The target is a GNAT family acetyltransferase from Halobacteria.

Target sequence: MTDLLESSSLSVRRVEQADAPALATLYRRAYQTAADEGFPSNMVDIEADTVSSWLERDATTILAETEADTPIGTARLLEERDVPYAERLAVDPDWQGQGIGAQLMDQLESIAQEKGYDRVQLSTYTGHPFLLEWYRNRGYERTETREVADRPYDMCSMEKPL

Starting nanobody, numbered sequentially along the chain: QVQLVESGGGSVQAGGSLRLSCAASGRGVLFAVRAWFRQAPGKERENVAVIRVILETTYYAESVKGRFTISRDNAKNTVYLQMNSLKPEDTAVYYCAANTKPSRYPGEPEAYDYWGQGTQVTVSS

Co-folded model of the target and the binder:
């Protein structure tokens, strides 16, 4: 018997409303890691109904999956304003460190460019040990720092021209 | 290791139809763009069709517009090329291609790092 366990392929697609429960599970798992590192948020308890409401907004949300339809990563591009906003980048803890996050960001930036936007905005933790530099290396520049109410950390706004 | 495998090639009379498939396999790679190219004997490889994975926007060479349709099946990580109203001029080896980052110029072969082995399509009079 040939062992095919290592031959799984990955795919990415737009999410549908039916994906809300799977997305909620993925967000809870991924954000628990961030909370353990000092960046707590309500995402550790996010419910499927809340995710479902997000999917009705003017946004493009994408999901990366294995061949077995196991969700491993997600990101979304909020398009309710003139400058789209990348948010909710999450990679399952078992898949982190393998470049999935970078590939998801590449997808969002490509989507924004194809839709004719001339830049993308996002926010990240100012005190995170590597994320600020990671986004800088992707071409994002810091624009301002914002306090997050009731949190032990601040957020940094960043922007990348396309 | 990423592999692209074409299937569905063959011989058909002019006016006929064929559907090509390209299955992708491999770990750790998310394709952003999929494409079909073709190469006739003595000619350079030319783009036939492109599909962007998420937005599903498509592009077709003028010579095939209206006759060929590129599509994909998310669940199988597979792209298809439906070729209708085939002409002898469509005779070529057809290659599928993919990349993880979209290119500004997706009709150029240099935009693609991943290629299949090719499948022969022959259209007789």
């Amino acid at each position: 018997m040939t062992d095919l366990l290592e031959s799984s392929s990955l795919s990415v697609r737009r999410v549908e409303q039916a994906d809300a429960p799977a997305l909620a599970t993925l967000y809870r798992r991924a954000y628990q890691t961030a909370a353990d590192e000092g960046f707590p948020s309500n995402m550790v308890d996010i419910e499927a109904d809340t995710v479902s409401s997000w999917l009705e907004r003017d946004a493009t949300t994408i999901l990366a999956e294995t061949e077995a339809d196991t969700p491993i990563g997600t990101a979304r591009l909020l398009e309710e304003r003139d400058v789209p906003y990348a948010e909710r980048l999450a990679v399952d803890p078992d898949w982190q460190g393998q470049g999935i996050g970078a590939q998801l960001m590449d997808q969002l930036e490509s989507i924004a460019q194809e839709k004719g936007y001339d830049r993308v905005q996002l926010s990240t933790y100012t005190g995170h040990p590597f994320l600020l530099e990671w986004y800088r290396n992707r071409g994002y520049e810091r624009t301002e720092t914002r306090e997050v109410a009731d949190r032990p950390y601040d957020m940094c706004s960043m922007e990348k021209p396309l | 290791q990423v592999q692209l495998v074409e299937s569905g090639g063959g011989s058909v009379q002019a006016g006929g139809s064929l559907r090509l498939s390209c299955a992708a396999s491999g770990r750790g790679v998310l394709f952003a763009v999929r494409a079909w190219f073709r190469q006739a004997p003595g000619k350079e490889r030319e783009n036939v069709a492109v599909i962007r994975v998420i937005l599903e926007t498509t592009y077709y060479a003028e010579s095939v517009k209206g006759r060929f349709t590129i599509s994909r099946d998310n669940a199988k990580n597979t792209v298809y090329l439906q070729m209708n109203s085939l002409k002898p001029e469509d005779t070529a080896v057809y290659y599928c291609a993919a990349n993880t980052k979209p290119s500004r110029y997706p009709g150029e072969p240099e935009a693609y790092d991943y290629w299949g082995q090719g499948t022969q399509v022959t259209v007789s009079s």

All structures and outcomes here are computed, and none has been measured.

The first variant, p.Val29Thr with p.Leu55Phe and p.Pro102Glu, is predicted to destabilize the complex greatly. It has no reliable pose, so its contacts are unknown. In the starting nanobody, Leu55 of CDR2 rests on target Ile111, Glu114 and Lys115, and Pro102 of CDR3 on target Ser110. Phenylalanine may crowd the first site, and glutamate may be repelled by the target's Glu114.

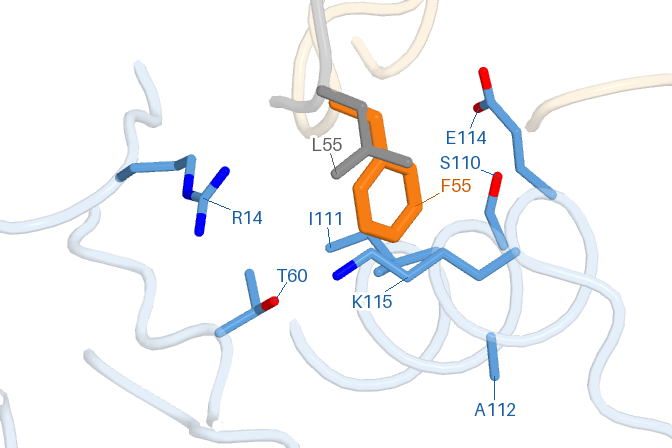
p.Leu55Phe overlaid on the earlier pose near target Ile111, Glu114 and Lys115, with the old side chain gray, the new one orange and target residues blue. Here and below, any dashes link polar atoms that lie close in one sampled model; the discussion ignores those that don't recur across predictions.

Combining p.Gly26Ala, p.Val53Thr and p.Thr57Gly gives a much poorer predicted binder than the starting design, again without a dependable pose. Binder Gly26 and Val53 only graze the target, whereas Thr57 hydrogen-bonds to target Glu114. Glycine cannot make that side-chain bond, though any of the substitutions could be responsible.

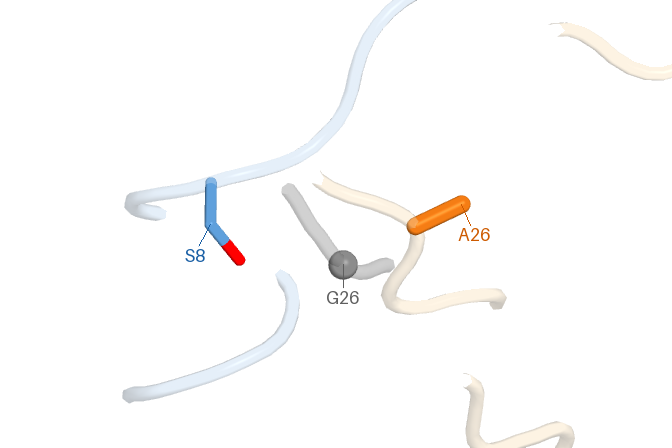
p.Gly26Ala beside target Ser8.

With p.Leu30Arg, p.Val53Ala and p.Thr100Ala, the modelled interaction gets far weaker, and the binder cannot be placed with confidence. Its Val53 and Thr100 are peripheral, but Leu30 of CDR1 nestles among target Leu10, Ser11, Ala64, Gln103 and Leu104. A charged arginine probably suits this largely nonpolar patch poorly.

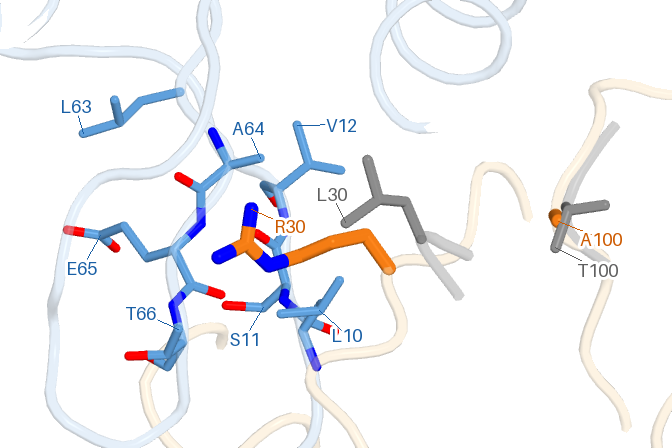
p.Leu30Arg and p.Thr100Ala overlaid on the earlier pose, with target Leu10, Val12 and Ala64.

The pair p.Val29Ala and p.Thr57Asn is predicted to be harmless but no help, so the starting design remains the running best. Binder position 29 brushes target Leu10 and Gln103 either way. Asn57 gives up threonine's packing against target Glu114 but keeps a hydrogen bond to it.

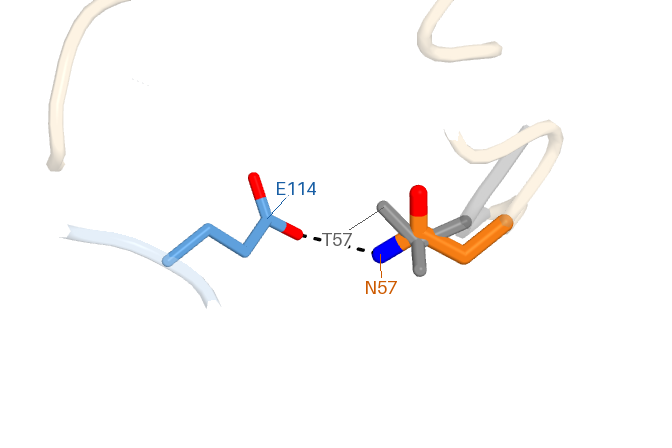
p.Thr57Asn beside target Glu114.

The variant with p.Gly28Ile and p.Ala32Asn is predicted to stabilize the complex and becomes the running best. Binder Gly28 offers only a backbone hydrogen bond to target Gln103. Isoleucine keeps it and adds packing against target Leu10, Trp95, Gln98 and Ile100, covering a mostly hydrophobic surface. Also in CDR1, Asn32 leans on target Gln107 and hydrogen-bonds to Ser110, where alanine contributes little. Binder Lys101 gains a salt bridge with target Asp106, so several things could explain the gain.

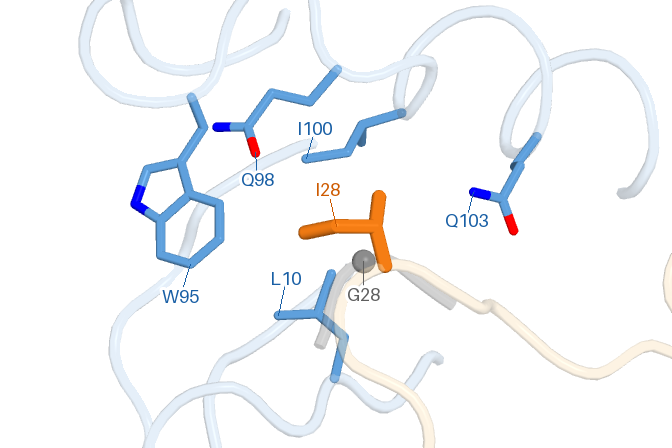
p.Gly28Ile among target Leu10, Trp95, Gln98, Ile100 and Gln103.

Adding p.Val53Pro and p.Ser103Phe makes a poorer predicted binder. Both binder positions hardly meet the target before or after, and the binder's Leu30 loses its packing on target Val12. Proline may distort CDR2, but the contacts offer little explanation.

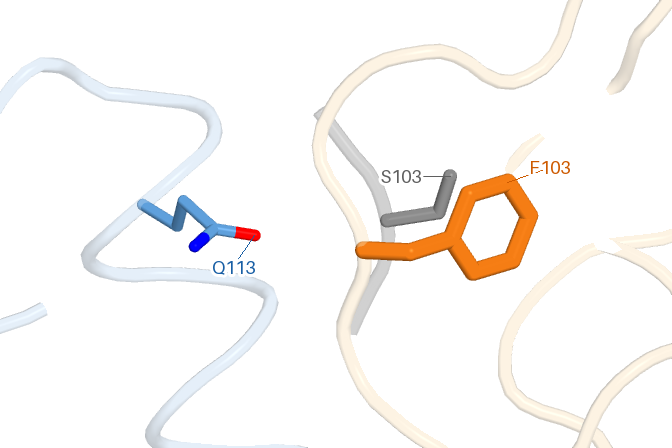
p.Ser103Phe near target Gln113.

Together, p.Arg27Ser, p.Val29Thr and p.Pro102Ile are predicted to be very harmful, and no trustworthy pose emerges. In the running best, binder Arg27 hydrogen-bonds to target Gln98, Val29 is marginal, and Pro102 sits against target Glu109 and Ser110. Serine may be too short to replace arginine, and isoleucine may fit badly against the target helix.

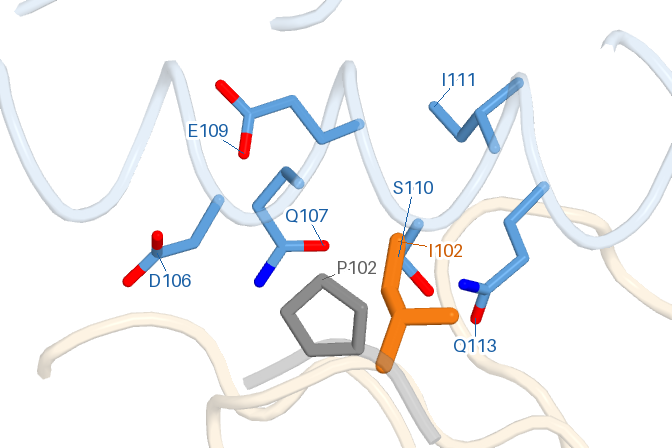
p.Pro102Ile overlaid on the earlier pose near target Glu109, Ser110 and Gln113.

The variant carrying p.Ile28Ser and p.Asn32Ala scores below the running best. Binder Ser28 hydrogen-bonds to target Gln98 and keeps the backbone bond to Gln103, but isoleucine's packing is gone. Binder Ala32 loses the bond to target Ser110, and the salt bridge from binder Lys101 also disappears. The new polar contact apparently cannot offset these losses.

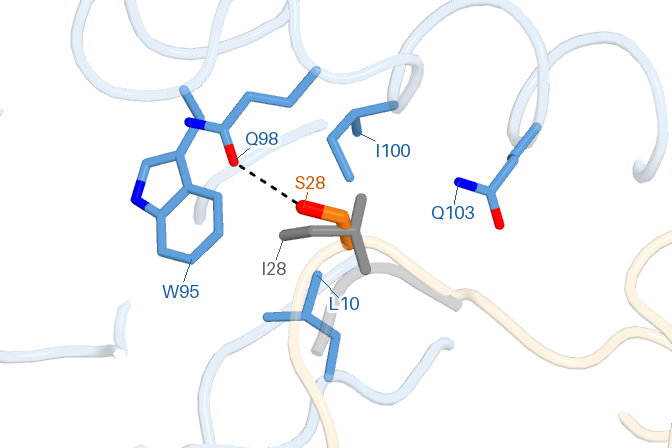
p.Ile28Ser among target Leu10, Trp95, Gln98, Ile100 and Gln103.

With p.Asn32Ala, p.Ile54Val and p.Pro102Ser, the modelled interaction gets stronger, and all three substitutions are carried forward. Binder Ala32 again gives up asparagine's contacts, which suggests that losing Ile28 mattered more in the previous variant. In CDR2, Val54 drops target Arg13 but still covers Val12, Arg14, Ile62 and Ile111. Binder Ser102 bonds through its backbone to target Ser110 and Gln113, and through its hydroxyl to Glu114, while binder Thr57 lets go of that glutamate. Serine can donate hydrogen bonds that proline cannot, making it a plausible, though unisolated, source of the gain.

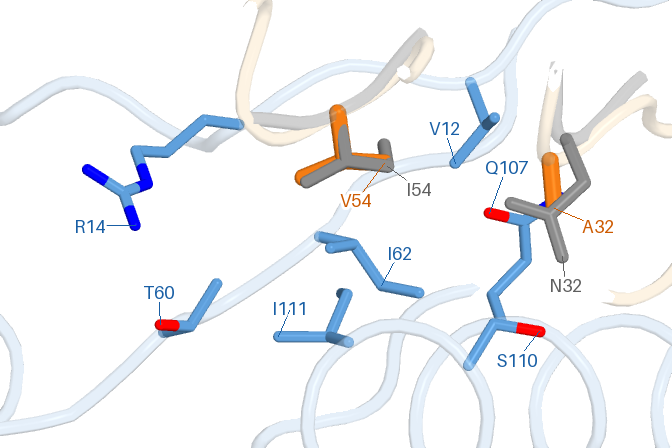
p.Ile54Val and p.Asn32Ala with target Val12, Arg14, Ile62, Gln107, Ser110 and Ile111.

Introducing p.Leu30Gly, p.Leu55Phe and p.Ser102Asp is predicted to destabilize the complex severely, leaving the pose uncertain. Glycine removes the side chain that rests on target Leu10 and Ala64, phenylalanine adds bulk by target Ile111, and aspartate replaces a hydrogen-bond donor beside target Glu114 with a negative charge. Each could contribute.

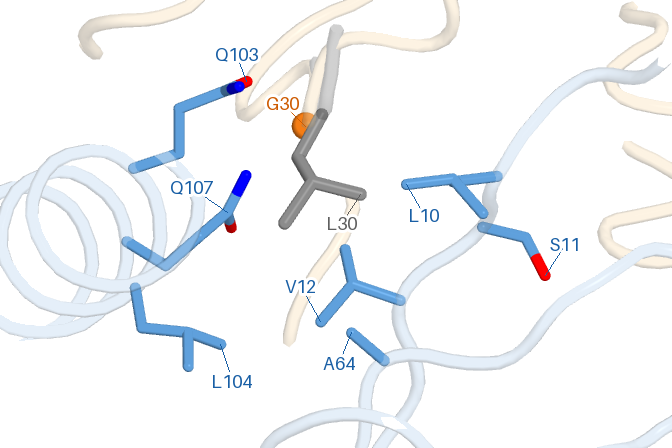
p.Leu30Gly overlaid on the earlier pose among target Leu10, Ala64, Gln103 and Leu104.

The pair p.Gly26Asn and p.Arg52Phe yields a better predicted binder and is kept in the running best. Binder position 26 stays at the fringe, near target Ser8. Arg52 of CDR2 has by now lost its original salt bridge and merely lies against target Glu114, as Phe52 does too. Elsewhere, binder Ser102 trades packing on target Ser110 for a bond to its backbone, and binder Arg104 settles on target Gln113. The benefit may therefore be indirect.

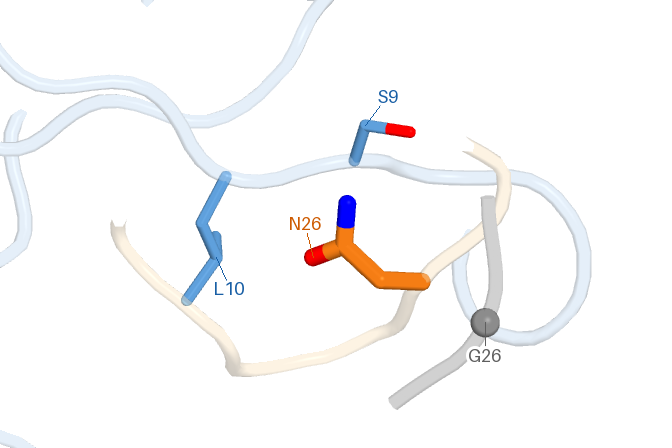
p.Gly26Asn near target Ser9 and Leu10.

The variant with p.Asn26Asp, p.Phe52Trp and p.Ser102Asp scores far below the running best. Binder Asp26 remains peripheral, and Trp52 lies on target Glu114 as phenylalanine does. Binder Asp102, however, loses serine's bonds to target Gln113 and Glu114 and brings its carboxylate close to that glutamate. Repulsion is the likeliest explanation, consistent with the earlier variants that have an acid here.

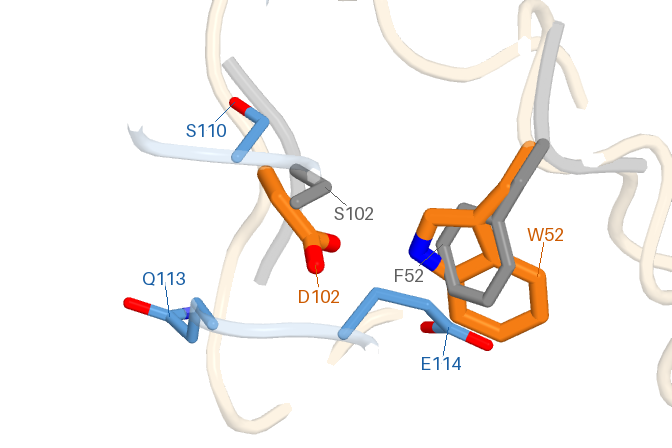
p.Ser102Asp and p.Phe52Trp with target Ser110, Gln113 and Glu114.

Taken together, p.Asn26Gln, p.Ser102Thr and p.Ser103Ile are predicted to be strongly harmful. Binder Gln26 only skims the target, and Ile103 has no lasting contact. Binder Thr102 still bonds to target Glu114, but not to Gln113 or the backbone of Ser110, and binder Arg104 leaves Gln113. Branched side chains may shift CDR3, although these modest contact changes hardly account for so large a drop.

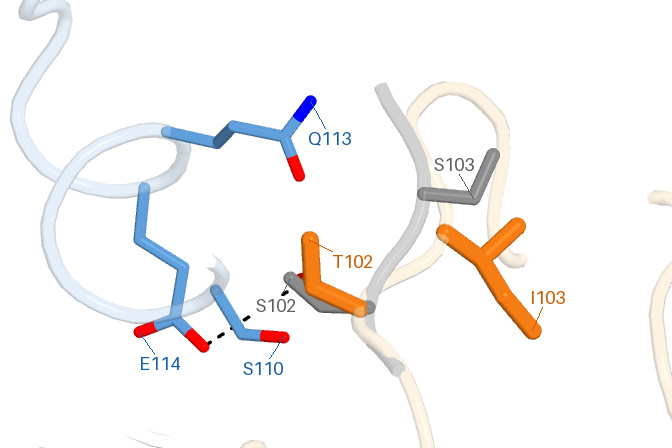
p.Ser102Thr and p.Ser103Ile with target Ser110, Gln113 and Glu114.

With p.Leu30Tyr and p.Thr100Pro, the modelled interaction becomes much weaker. Binder Tyr30 reaches the backbone of target Val12 but abandons leucine's packing on Leu10 and Ala64, suggesting that the ring does not fit there. Binder Pro100 is as marginal as threonine, yet it may reshape CDR3, since its neighbour Lys101 now approaches the like-charged target Arg138 and Lys160. Binder Val54 also loses target Ile62.

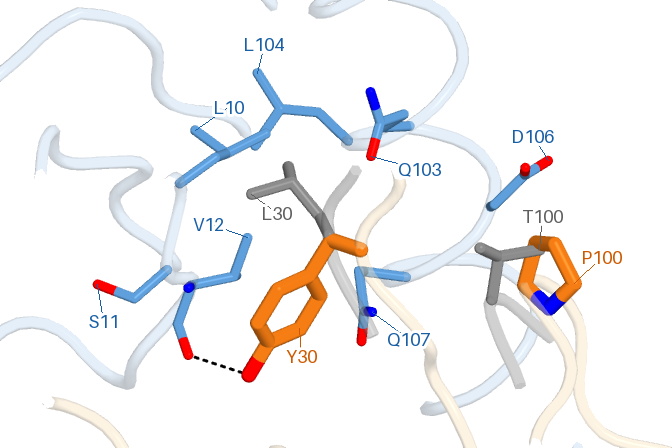
p.Leu30Tyr and p.Thr100Pro with target Leu10, Val12, Gln103, Asp106 and Gln107.

The variant combining p.Leu30Thr and p.Arg104Leu is a poorer predicted binder. Binder Thr30 makes side-chain hydrogen bonds to target Gln103 and Gln107, but its packing shrinks to Leu10. Binder position 104 rests on target Gln113 with either residue, so reduced nonpolar burial at position 30 seems the more likely cause.

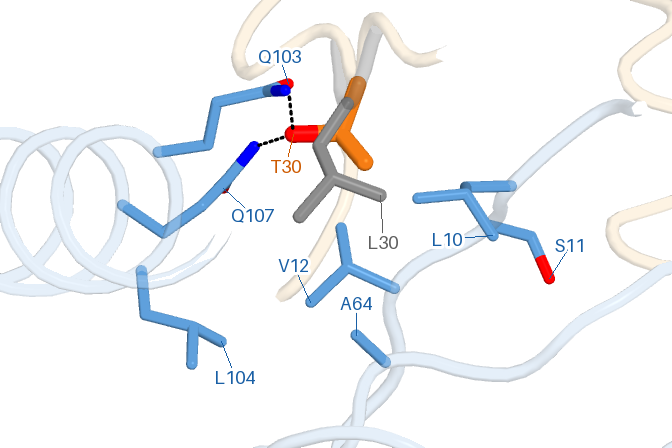
p.Leu30Thr among target Leu10, Ala64, Gln103 and Gln107.

Introducing p.Ile28Arg, p.Arg34Met and p.Phe52Arg is predicted to destabilize the complex. Binder Arg28 lies along target Leu10 and Trp95 and bonds to Gln98 and the backbone of Ser8. Binder position 34 makes no consistent contact with either residue, and Arg52 rests on target Glu114 without a salt bridge. Meanwhile, binder Leu30 shifts from target Ala64 toward Val12, and binder Ser102 loses its bonds to target Gln113 and the backbone of Ser110. These losses may outweigh the new bonds.

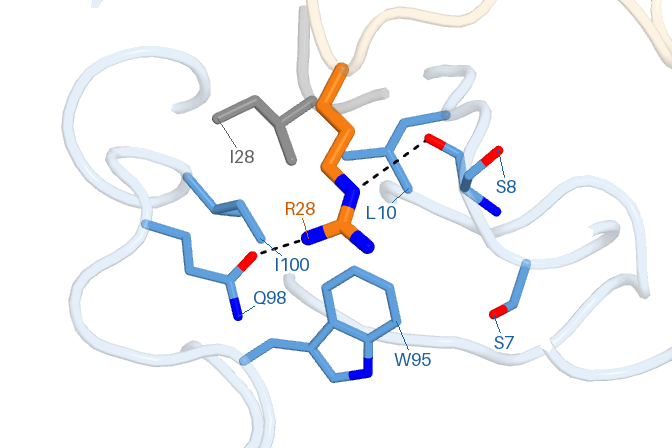
p.Ile28Arg with target Ser8, Leu10, Trp95, Gln98 and Ile100.

The best design overall carries p.Gly26Asn, p.Gly28Ile, p.Arg52Phe, p.Ile54Val and p.Pro102Ser. It has a confidently modelled interface and is a far better predicted binder than the starting nanobody.

Final sequence: QVQLVESGGGSVQAGGSLRLSCAASNRIVLFAVRAWFRQAPGKERENVAVIFVVLETTYYAESVKGRFTISRDNAKNTVYLQMNSLKPEDTAVYYCAANTKSSRYPGEPEAYDYWGQGTQVTVSS

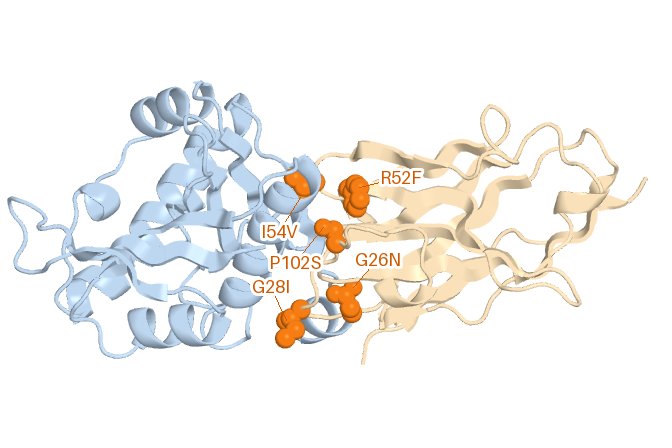
The final complex, with the target pale blue, the binder pale orange and side chains that differ from the start as orange spheres.

Against this target, the predictions favor aliphatic side chains at binder positions 28, 30, 54 and 55: isoleucine by target Leu10 and Gln98, leucine on Leu10 and Ala64, valine over Val12, Ile62 and Ile111, and leucine against Ile111 and Lys115. The CDR1 backbone bonds to target Gln103 and Gln107, while binder framework residues Asn74 and Asn77 bond to target Ser11 and Leu10. Beside target Glu114, the predictions favor a small hydrogen-bond donor, serine, at binder position 102, and accommodate phenylalanine at 52.

They disfavor acids at binder position 102, phenylalanine at 55, every tested replacement of Leu30, and trading Ile28 for a polar or charged residue. Because the substitutions always come in combination, these preferences are inferences.